# Mutating a nanobody against alkaline-shock protein

The target is a bacterial alkaline-shock protein.

Target sequence: MQRVKSVGRPRRSGQVSITEQVIASIAGIAALEIEGVAGLWGNVADRLKALLGDERRGVLARLSEDSVRLTLHVAIQYGHPIRQVARRLQMRVKEEVETMTGLRVSGVDVYVQDLMLPGEREHE

Starting nanobody sequence: EVQLVESGGGLVQPGGSLRLSCAASGFTFSEYLMSWVRQAPGKGLEWVATINRDGNLKDYVDSVKGRFTISRDNAKKSLYLQMNSLRAEDTAVYYCAKQILIPDDDDFDYRGQGTLVTVSS

Predicted complex (target, then binder):
Amino acid sequence: MQRVKSVGRPRRSGQVSITEQVIASIAGIAALEIEGVAGLWGNVADRLKALLGDERRGVLARLSEDSVRLTLHVAIQYGHPIRQVARRLQMRVKEEVETMTGLRVSGVDVYVQDLMLPGEREHE
Amino acid sequence: EVQLVESGGGLVQPGGSLRLSCAASGFTFSEYLMSWVRQAPGKGLEWVATINRDGNLKDYVDSVKGRFTISRDNAKKSLYLQMNSLRAEDTAVYYCAKQILIPDDDDFDYRGQGTLVTVSS
């Protein structure tokens, strides 16, 4: 179920309604730009949901009143320093989501689900 | 409900070997990447090694490459770390970890109580 959050607390002239799915898409695009991220992914059930149009792209956005928390499931390209890639991913995703949505990102949790050989694409 | 039980630690002289084991339960072991992490006295957690679900890709922190080998047996739901050519700086509590979770607060998730490895002359 998608949840729409109203950004009505700022002193701005209007409110913006943003779905968790839109936030997840922004985060996913940002994550795939990071060198060493081989892909976003979930289990087999997530792939079936994508075929049926109920897509989970390895990103979960959880809205609260003032903020969003993001959870990413990624595969890391073999040979890259896993923790450094994850830290860069956390920083980039936080920056992009905050910039594009105006919401505060309270955290970005990264689950490394697999390691993949260079040039191997499992979920893209 | 995830349970990870590490074993195989002990006192060993420099240059010696130990084999650590981790018994896993409460999840489908074969579907998850597994890691070893360690905590030296007075220091934070350090990632040591990671093995993918199939066991064909392995990665290590530079300080242990060529000395440590991570392996898994999915049928026995077990993770292993063969540690050879041990050095004093390898002294630490070693933890088995499900996945690599890197929360924004720099903590590891889903680990057991650990097993102590002491390397001393």
């Amino acid at each position: 179920m998608q949840r729409v959050k109203s950004v009505g607390r700022p002193r701005r002239s209007g409110q913006v309604s943003i779905t968790e799915q839109v936030i997840a898409s922004i985060a996913g695009i940002a994550a795939l730009e990071i060198e060493g991220v081989a892909g976003l992914w979930g289990n087999v059930a997530d792939r079936l949901k994508a075929l049926l149009g109920d897509e989970r792209r390895g990103v979960l956005a959880r809205l609260s009143e003032d903020s969003v928390r993001l959870t990413l499931h990624v595969a890391i390209q073999y040979g890259h320093p896993i923790r450094q890639v994850a830290r860069r991913l956390q920083m980039r995703v936080k920056e992009e989501v905050e910039t594009m949505t105006g919401l505060r990102v309270s955290g970005v949790d990264v689950y490394v689900q697999d390691l993949m050989l260079p040039g191997e694409r499992e979920h893209e | 409900e995830v349970q990870l039980v590490e074993s195989g630690g002990g006192l060993v002289q420099p240059g010696g070997s130990l084999r650590l084991s981790c018994a896993a339960s409460g999840f489908t072991f074969s579907e998850y990447l597994m890691s070893w992490v360690r905590q030296a006295p007075g220091k934070g957690l350090e990632w040591v090694a990671t093995i993918n679900r199939d066991g064909n890709l392995k990665d290590y922190v530079d300080s242990v490459k060529g000395r440590f080998t991570i392996s898994r047996d999915n049928a026995k739901k077990s993770l292993y770390l063969q540690m050879n050519s041990l050095r004093a700086e390898d002294t630490a509590v070693y933890y088995c970890a499900k996945q690599i979770l890197i929360p924004d607060d720099d903590d590891f998730d889903y680990r057991g109580q650990g097993t102590l490895v002491t390397v001393s002359s």

Every gain, loss and neutral effect described here is a computational estimate, and the structures too are computed rather than measured.

## The CDR2 and CDR3 loops

Problem 1: What does N52Y, in the binder's CDR2, do to the starting design?

Solution: It underperforms in silico. Neither version can be placed reliably on the target, so no contact explains the difference. The starting design remains the incumbent, the best so far.

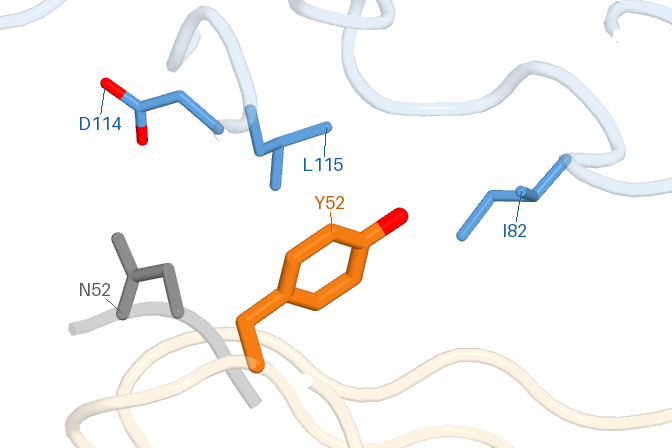
N52Y near target I82, D114 and L115, with the old side chain gray, the new one orange and target residues blue. Throughout, dashed lines are the polar contacts of just the one model drawn; the text goes by what most predictions agree on, which may be fewer bonds.

Problem 2: How does L101V, a shorter hydrophobic side chain in CDR3, fare?

Solution: The calculation favors it, and it becomes the incumbent. The nanobody now has a well-defined placement, with its V101 against target Y111. The compact valine may fit beside that ring more easily than leucine does.

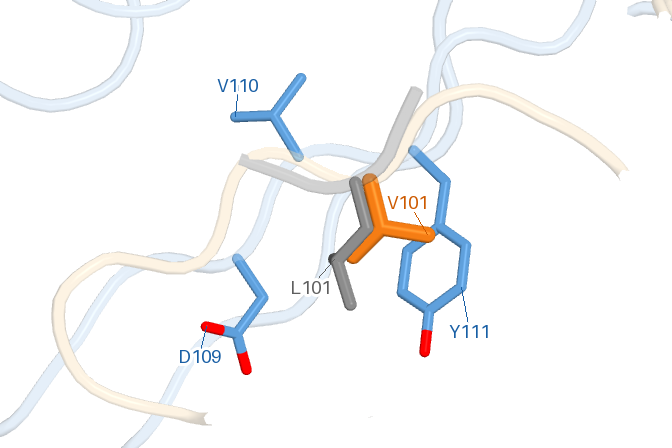
L101V with target D109, V110 and Y111.

Problem 3: What happens with L57N+Q99E+D104P, spanning CDR2 and CDR3?

Solution: The set is predicted to destabilize the complex greatly and is dropped. In the incumbent, binder L57 nestles among target Y78, L115, M116 and L117, while binder Q99 hydrogen-bonds to target Q113. Binder D104 rests on target G107 and makes a backbone hydrogen bond to target D109. The variant has no reliable placement. A polar residue in a hydrophobic patch, a new charge or proline's rigid backbone could each be responsible.

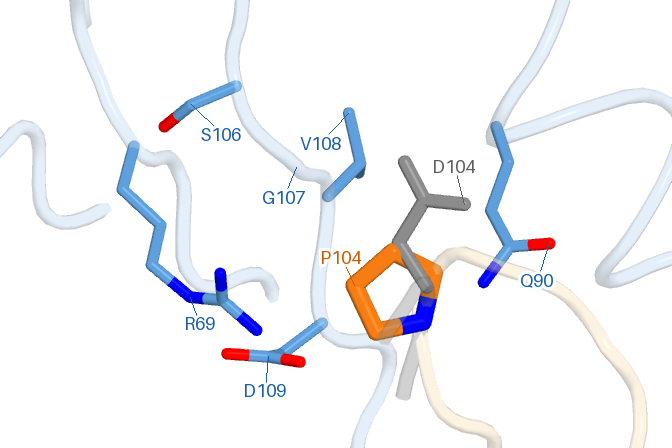
D104P with target Q90, G107, V108 and D109.

Problem 4: And L57G+Q99N+P103V, in the same loops?

Solution: This set is disfavored by the calculation and is not kept. Glycine removes the side chain that meets the target's hydrophobic patch, and asparagine shortens the amide that reaches target Q113. Binder P103 only grazes target Q90, V108 and D109, so it has less to lose. The variant's position is uncertain, and no mutation can be singled out.

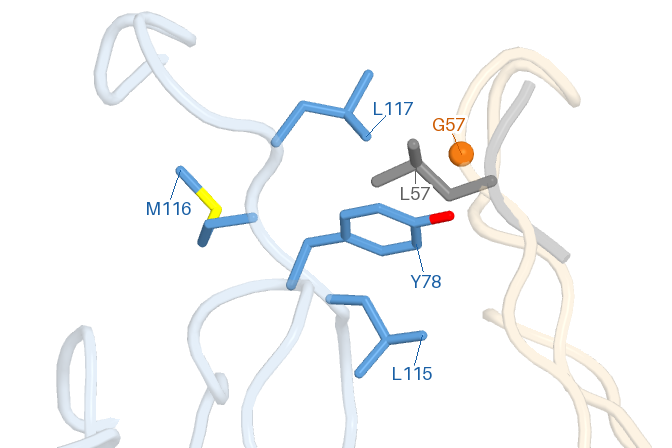
L57G with target Y78, L115, M116 and L117.

## Around target D114 and along CDR3

Problem 5: What does R53T do in CDR2?

Solution: It is predicted to impair binding severely, so arginine stays. Binder R53 forms salt bridges with target D114 and E122, and also meets D114 through packing and a backbone hydrogen bond. Threonine is short and neutral, which probably explains why the variant finds no convincing placement.

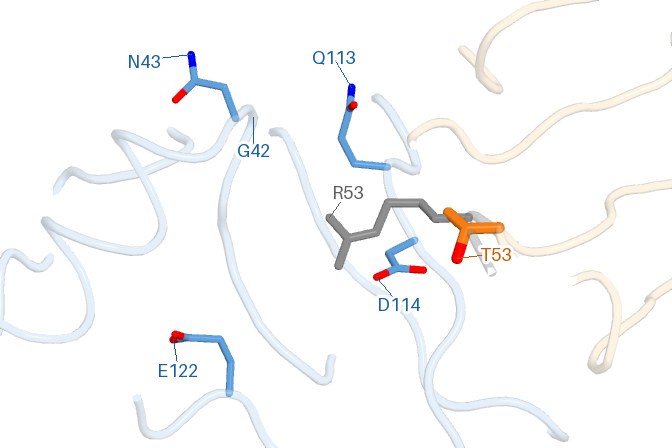
R53T with target Q113, D114 and E122.

Problem 6: How does N52W+D104Q+D105E compare with the incumbent?

Solution: It underperforms badly in silico and is discarded. Binder N52 only brushes target D114 and L115, binder D105 has no lasting contact, and binder D104 engages target G107 and D109. The variant cannot be placed with confidence. Tryptophan's bulk or the loss of aspartate at 104 might be responsible, but the trial does not separate the mutations.

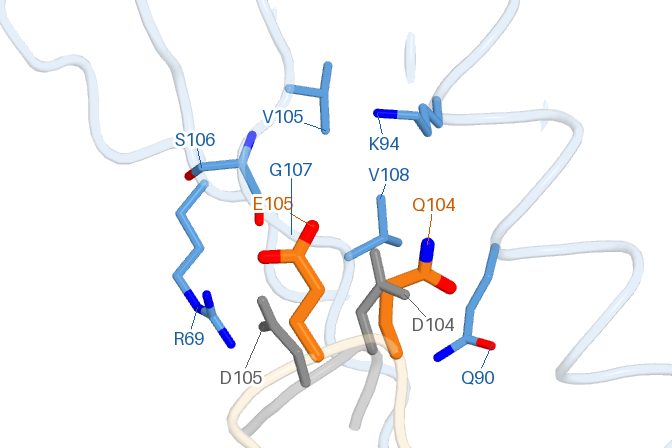
D104Q+D105E with target R69, Q90, K94 and G107.

Problem 7: What about R53M, a long but uncharged side chain?

Solution: The calculation strongly disfavors it, and the incumbent stands. Methionine keeps much of arginine's reach but cannot form salt bridges with target D114 and E122, and the defined placement is lost. Length alone seems insufficient.

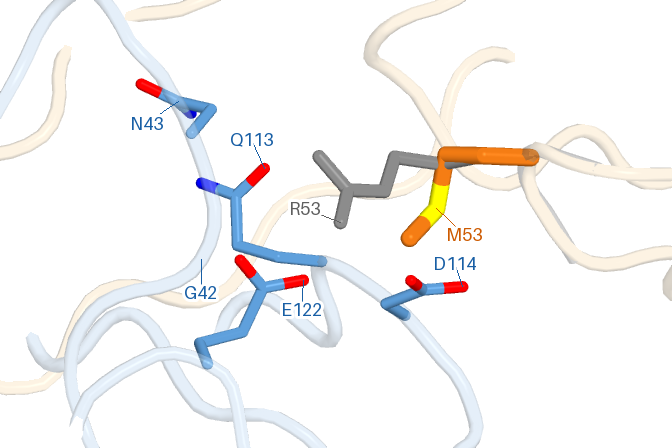
R53M laid onto the earlier design's pose, with target Q113, D114 and E122.

Problem 8: In CDR1, what is the effect of L33S?

Solution: A large destabilization of the complex is predicted, so leucine stays. Binder L33 lies against target Q113, D114 and L115, and its backbone hydrogen-bonds to that of Q113. Serine could make the same backbone bond in principle, yet the variant has no dependable placement. Leucine's nonpolar bulk probably helps seat the loop.

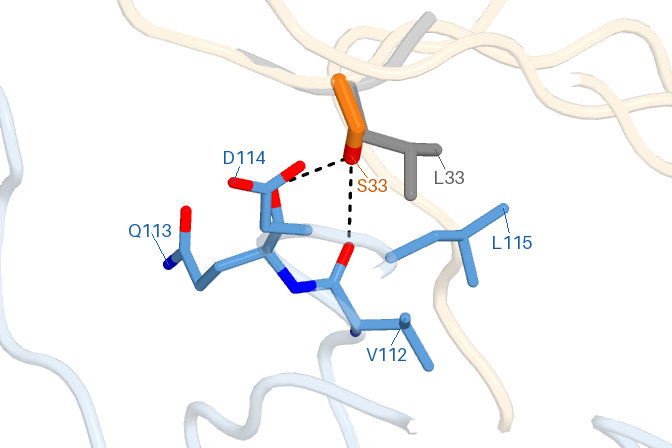
L33S with target Q113, D114 and L115.

Problem 9: How does an aromatic ring fare in CDR2, with R53F?

Solution: It falls far short of the incumbent in silico and is dropped. No clear placement replaces the one in which arginine pairs with target D114 and E122. Small, flexible and aromatic neutral residues all lose here, suggesting that this acidic spot calls for positive charge.

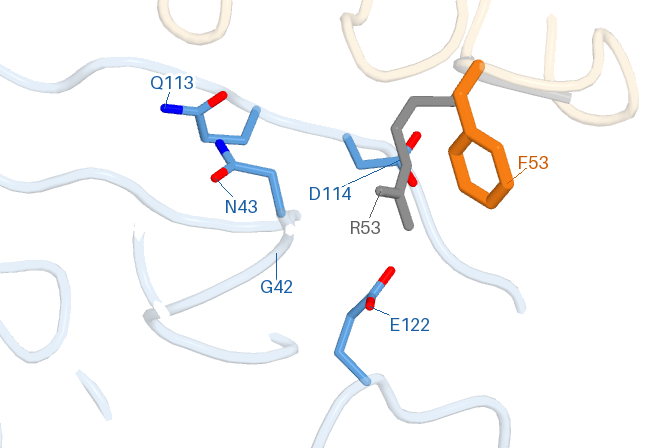
R53F laid onto the earlier design's pose, with target Q113, D114 and E122.

## Around target Y78 and L115

Problem 10: What does K58R change in CDR2?

Solution: Predicted binding is about the same, and the incumbent keeps lysine. Either residue hydrogen-bonds to target Y78 through its backbone, which may be why the swap matters little. Elsewhere, binder I102 loses contact with target R83 at no evident cost.

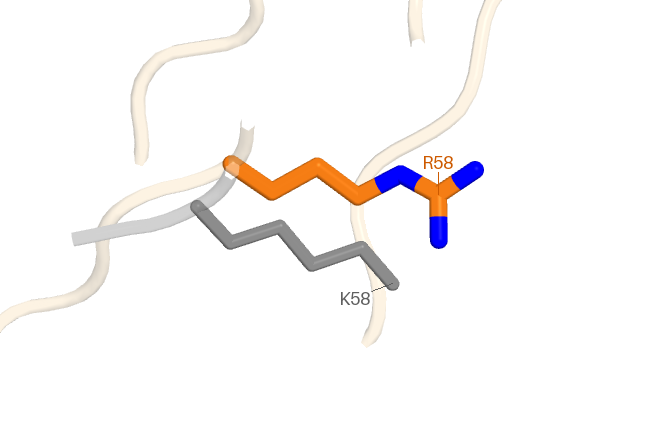
K58R, with no target residue close enough to be drawn.

Problem 11: What happens when L33H puts a ring in CDR1?

Solution: It is predicted to impair binding sharply and is not kept. Leucine's fit against target Q113, D114 and L115 gives way to an uncertain placement. Histidine is larger than serine but also polar, so this spot seems to prefer leucine's hydrophobicity or shape.

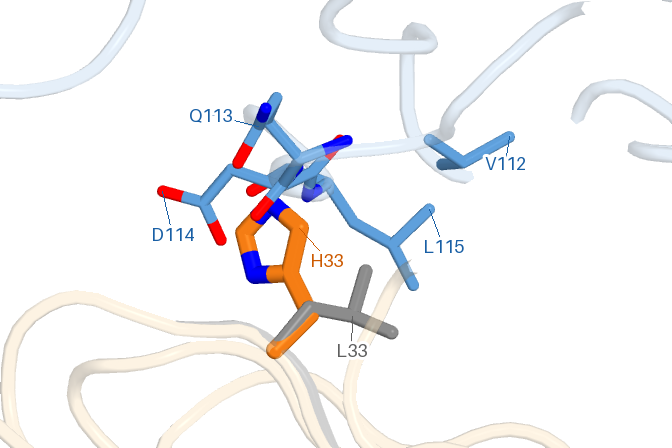
L33H laid onto the earlier design's pose, with target Q113, D114 and L115.

Problem 12: How does N52Y fare now that the binder carries V101?

Solution: The calculation again disfavors it, and asparagine stays. Binder N52 makes only glancing contact with target D114 and L115, yet the tyrosine variant has no trustworthy placement. Together with the set containing N52W, this hints that there is little room for a large ring.

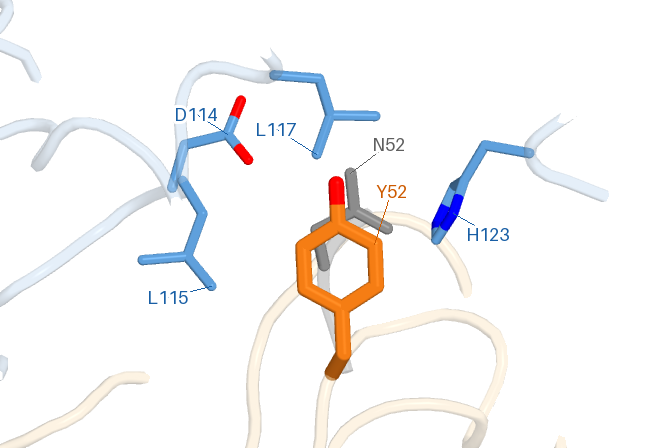
N52Y with target D114, L115, L117 and H123.

## CDR3 and the target's strand

Problem 13: What does P103S do in CDR3?

Solution: It is predicted to stabilize the complex greatly and becomes the incumbent. Where proline only skims the target, serine hydrogen-bonds to target D109. Next door, binder D104 gains hydrogen bonds to target Q90 and the backbone of target V108. A hydroxyl suits a carboxylate partner, and removing proline's ring may also let the loop settle.

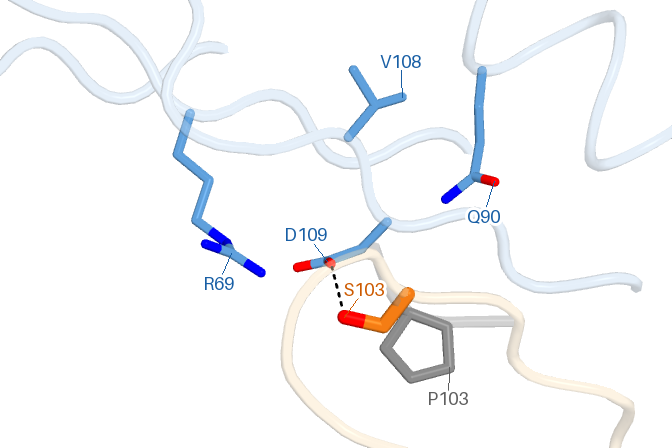
P103S with target R69, Q90, V108 and D109.

Problem 14: How does K58R+S103V+D104Q compare with this incumbent?

Solution: It underperforms in silico and is discarded. Binder R58 keeps the backbone bond to target Y78. Binder V103 touches target D109 without serine's hydrogen bond, and binder Q104 loses aspartate's contacts with target Q90, G107 and V108. Since K58R alone is neutral in trial 10, the CDR3 mutations are the likelier cause.

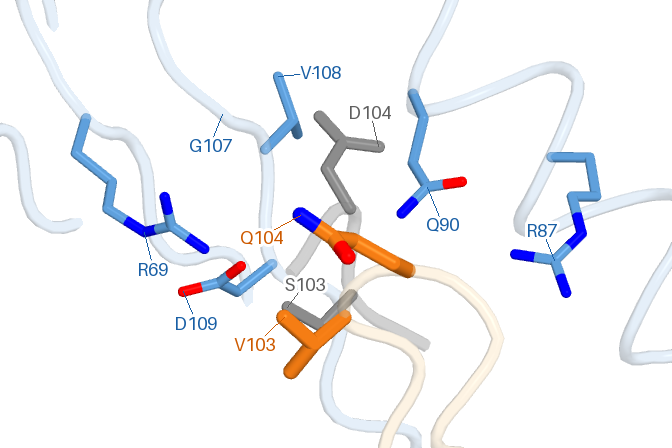
S103V+D104Q with target Q90, G107, V108 and D109.

Problem 15: What comes of Q99G+I100L+V101F, consecutive mutations in CDR3?

Solution: The set is predicted to improve binding and becomes the incumbent. Binder G99 gives up the hydrogen bond to target Q113 and only skims target Y111 and V112. Binder L100 keeps the backbone pairing with target V112 but loses isoleucine's packing against target I82 and V112. Binder F101 covers target D109 as well as Y111, so a larger side chain can fit here.

Elsewhere, binder K98, S103 and D104 gain backbone hydrogen bonds to target Y111, Q90 and D109, respectively. Binder L33 loses its backbone bond with target Q113, binder R53 its packing against target D114, and binder I102 its contact with target A86. The loop may lie better along the strand, though no single mutation can take the credit.

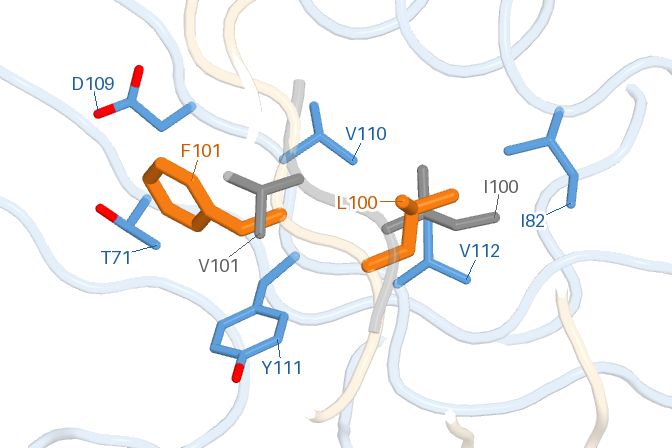
I100L+V101F with target I82, D109, Y111 and V112.

## The whole interface

The best design carries Q99G+I100L+L101F+P103S and far outperforms the start in silico, with a confidently modelled interface.

Final sequence: EVQLVESGGGLVQPGGSLRLSCAASGFTFSEYLMSWVRQAPGKGLEWVATINRDGNLKDYVDSVKGRFTISRDNAKKSLYLQMNSLRAEDTAVYYCAKGLFISDDDDFDYRGQGTLVTVSS

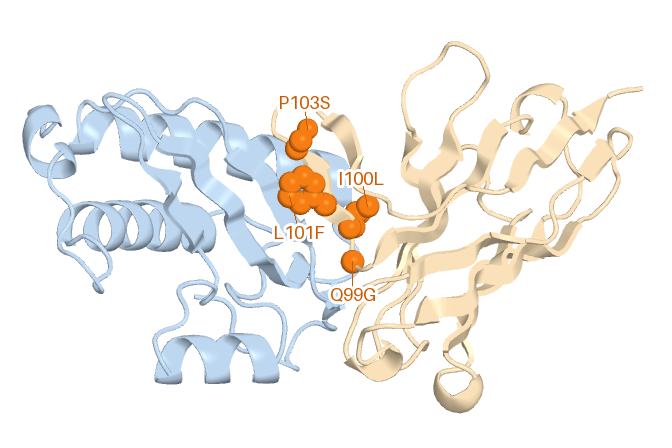
The final complex, with the target pale blue, the binder pale orange and side chains that differ from the start as orange spheres.

The predictions favor a CDR3 that runs along the target's strand, with binder L100 and I102 pairing backbone to backbone with target V112 and V110. They favor valine at binder position 101, or phenylalanine alongside G99 and L100, against target Y111. A small hydrogen-bonding serine suits binder position 103, and aspartate appears to suit 104. On the target's helix, R83 forms a salt bridge with binder D106 and touches binder F108, though neither binder position is tested.

Outside CDR3, the calculation favors hydrophobic leucine at binder position 33 and positively charged arginine at 53, facing target D114. Leucine probably also suits binder position 57, against target Y78 and L115 to L117, while 58 accepts lysine or arginine. The predictions argue against polar residues at 33, neutral ones at 53, large rings at 52 and proline at 103. On the weaker evidence of combined mutations, they also argue against replacing binder L57 or D104.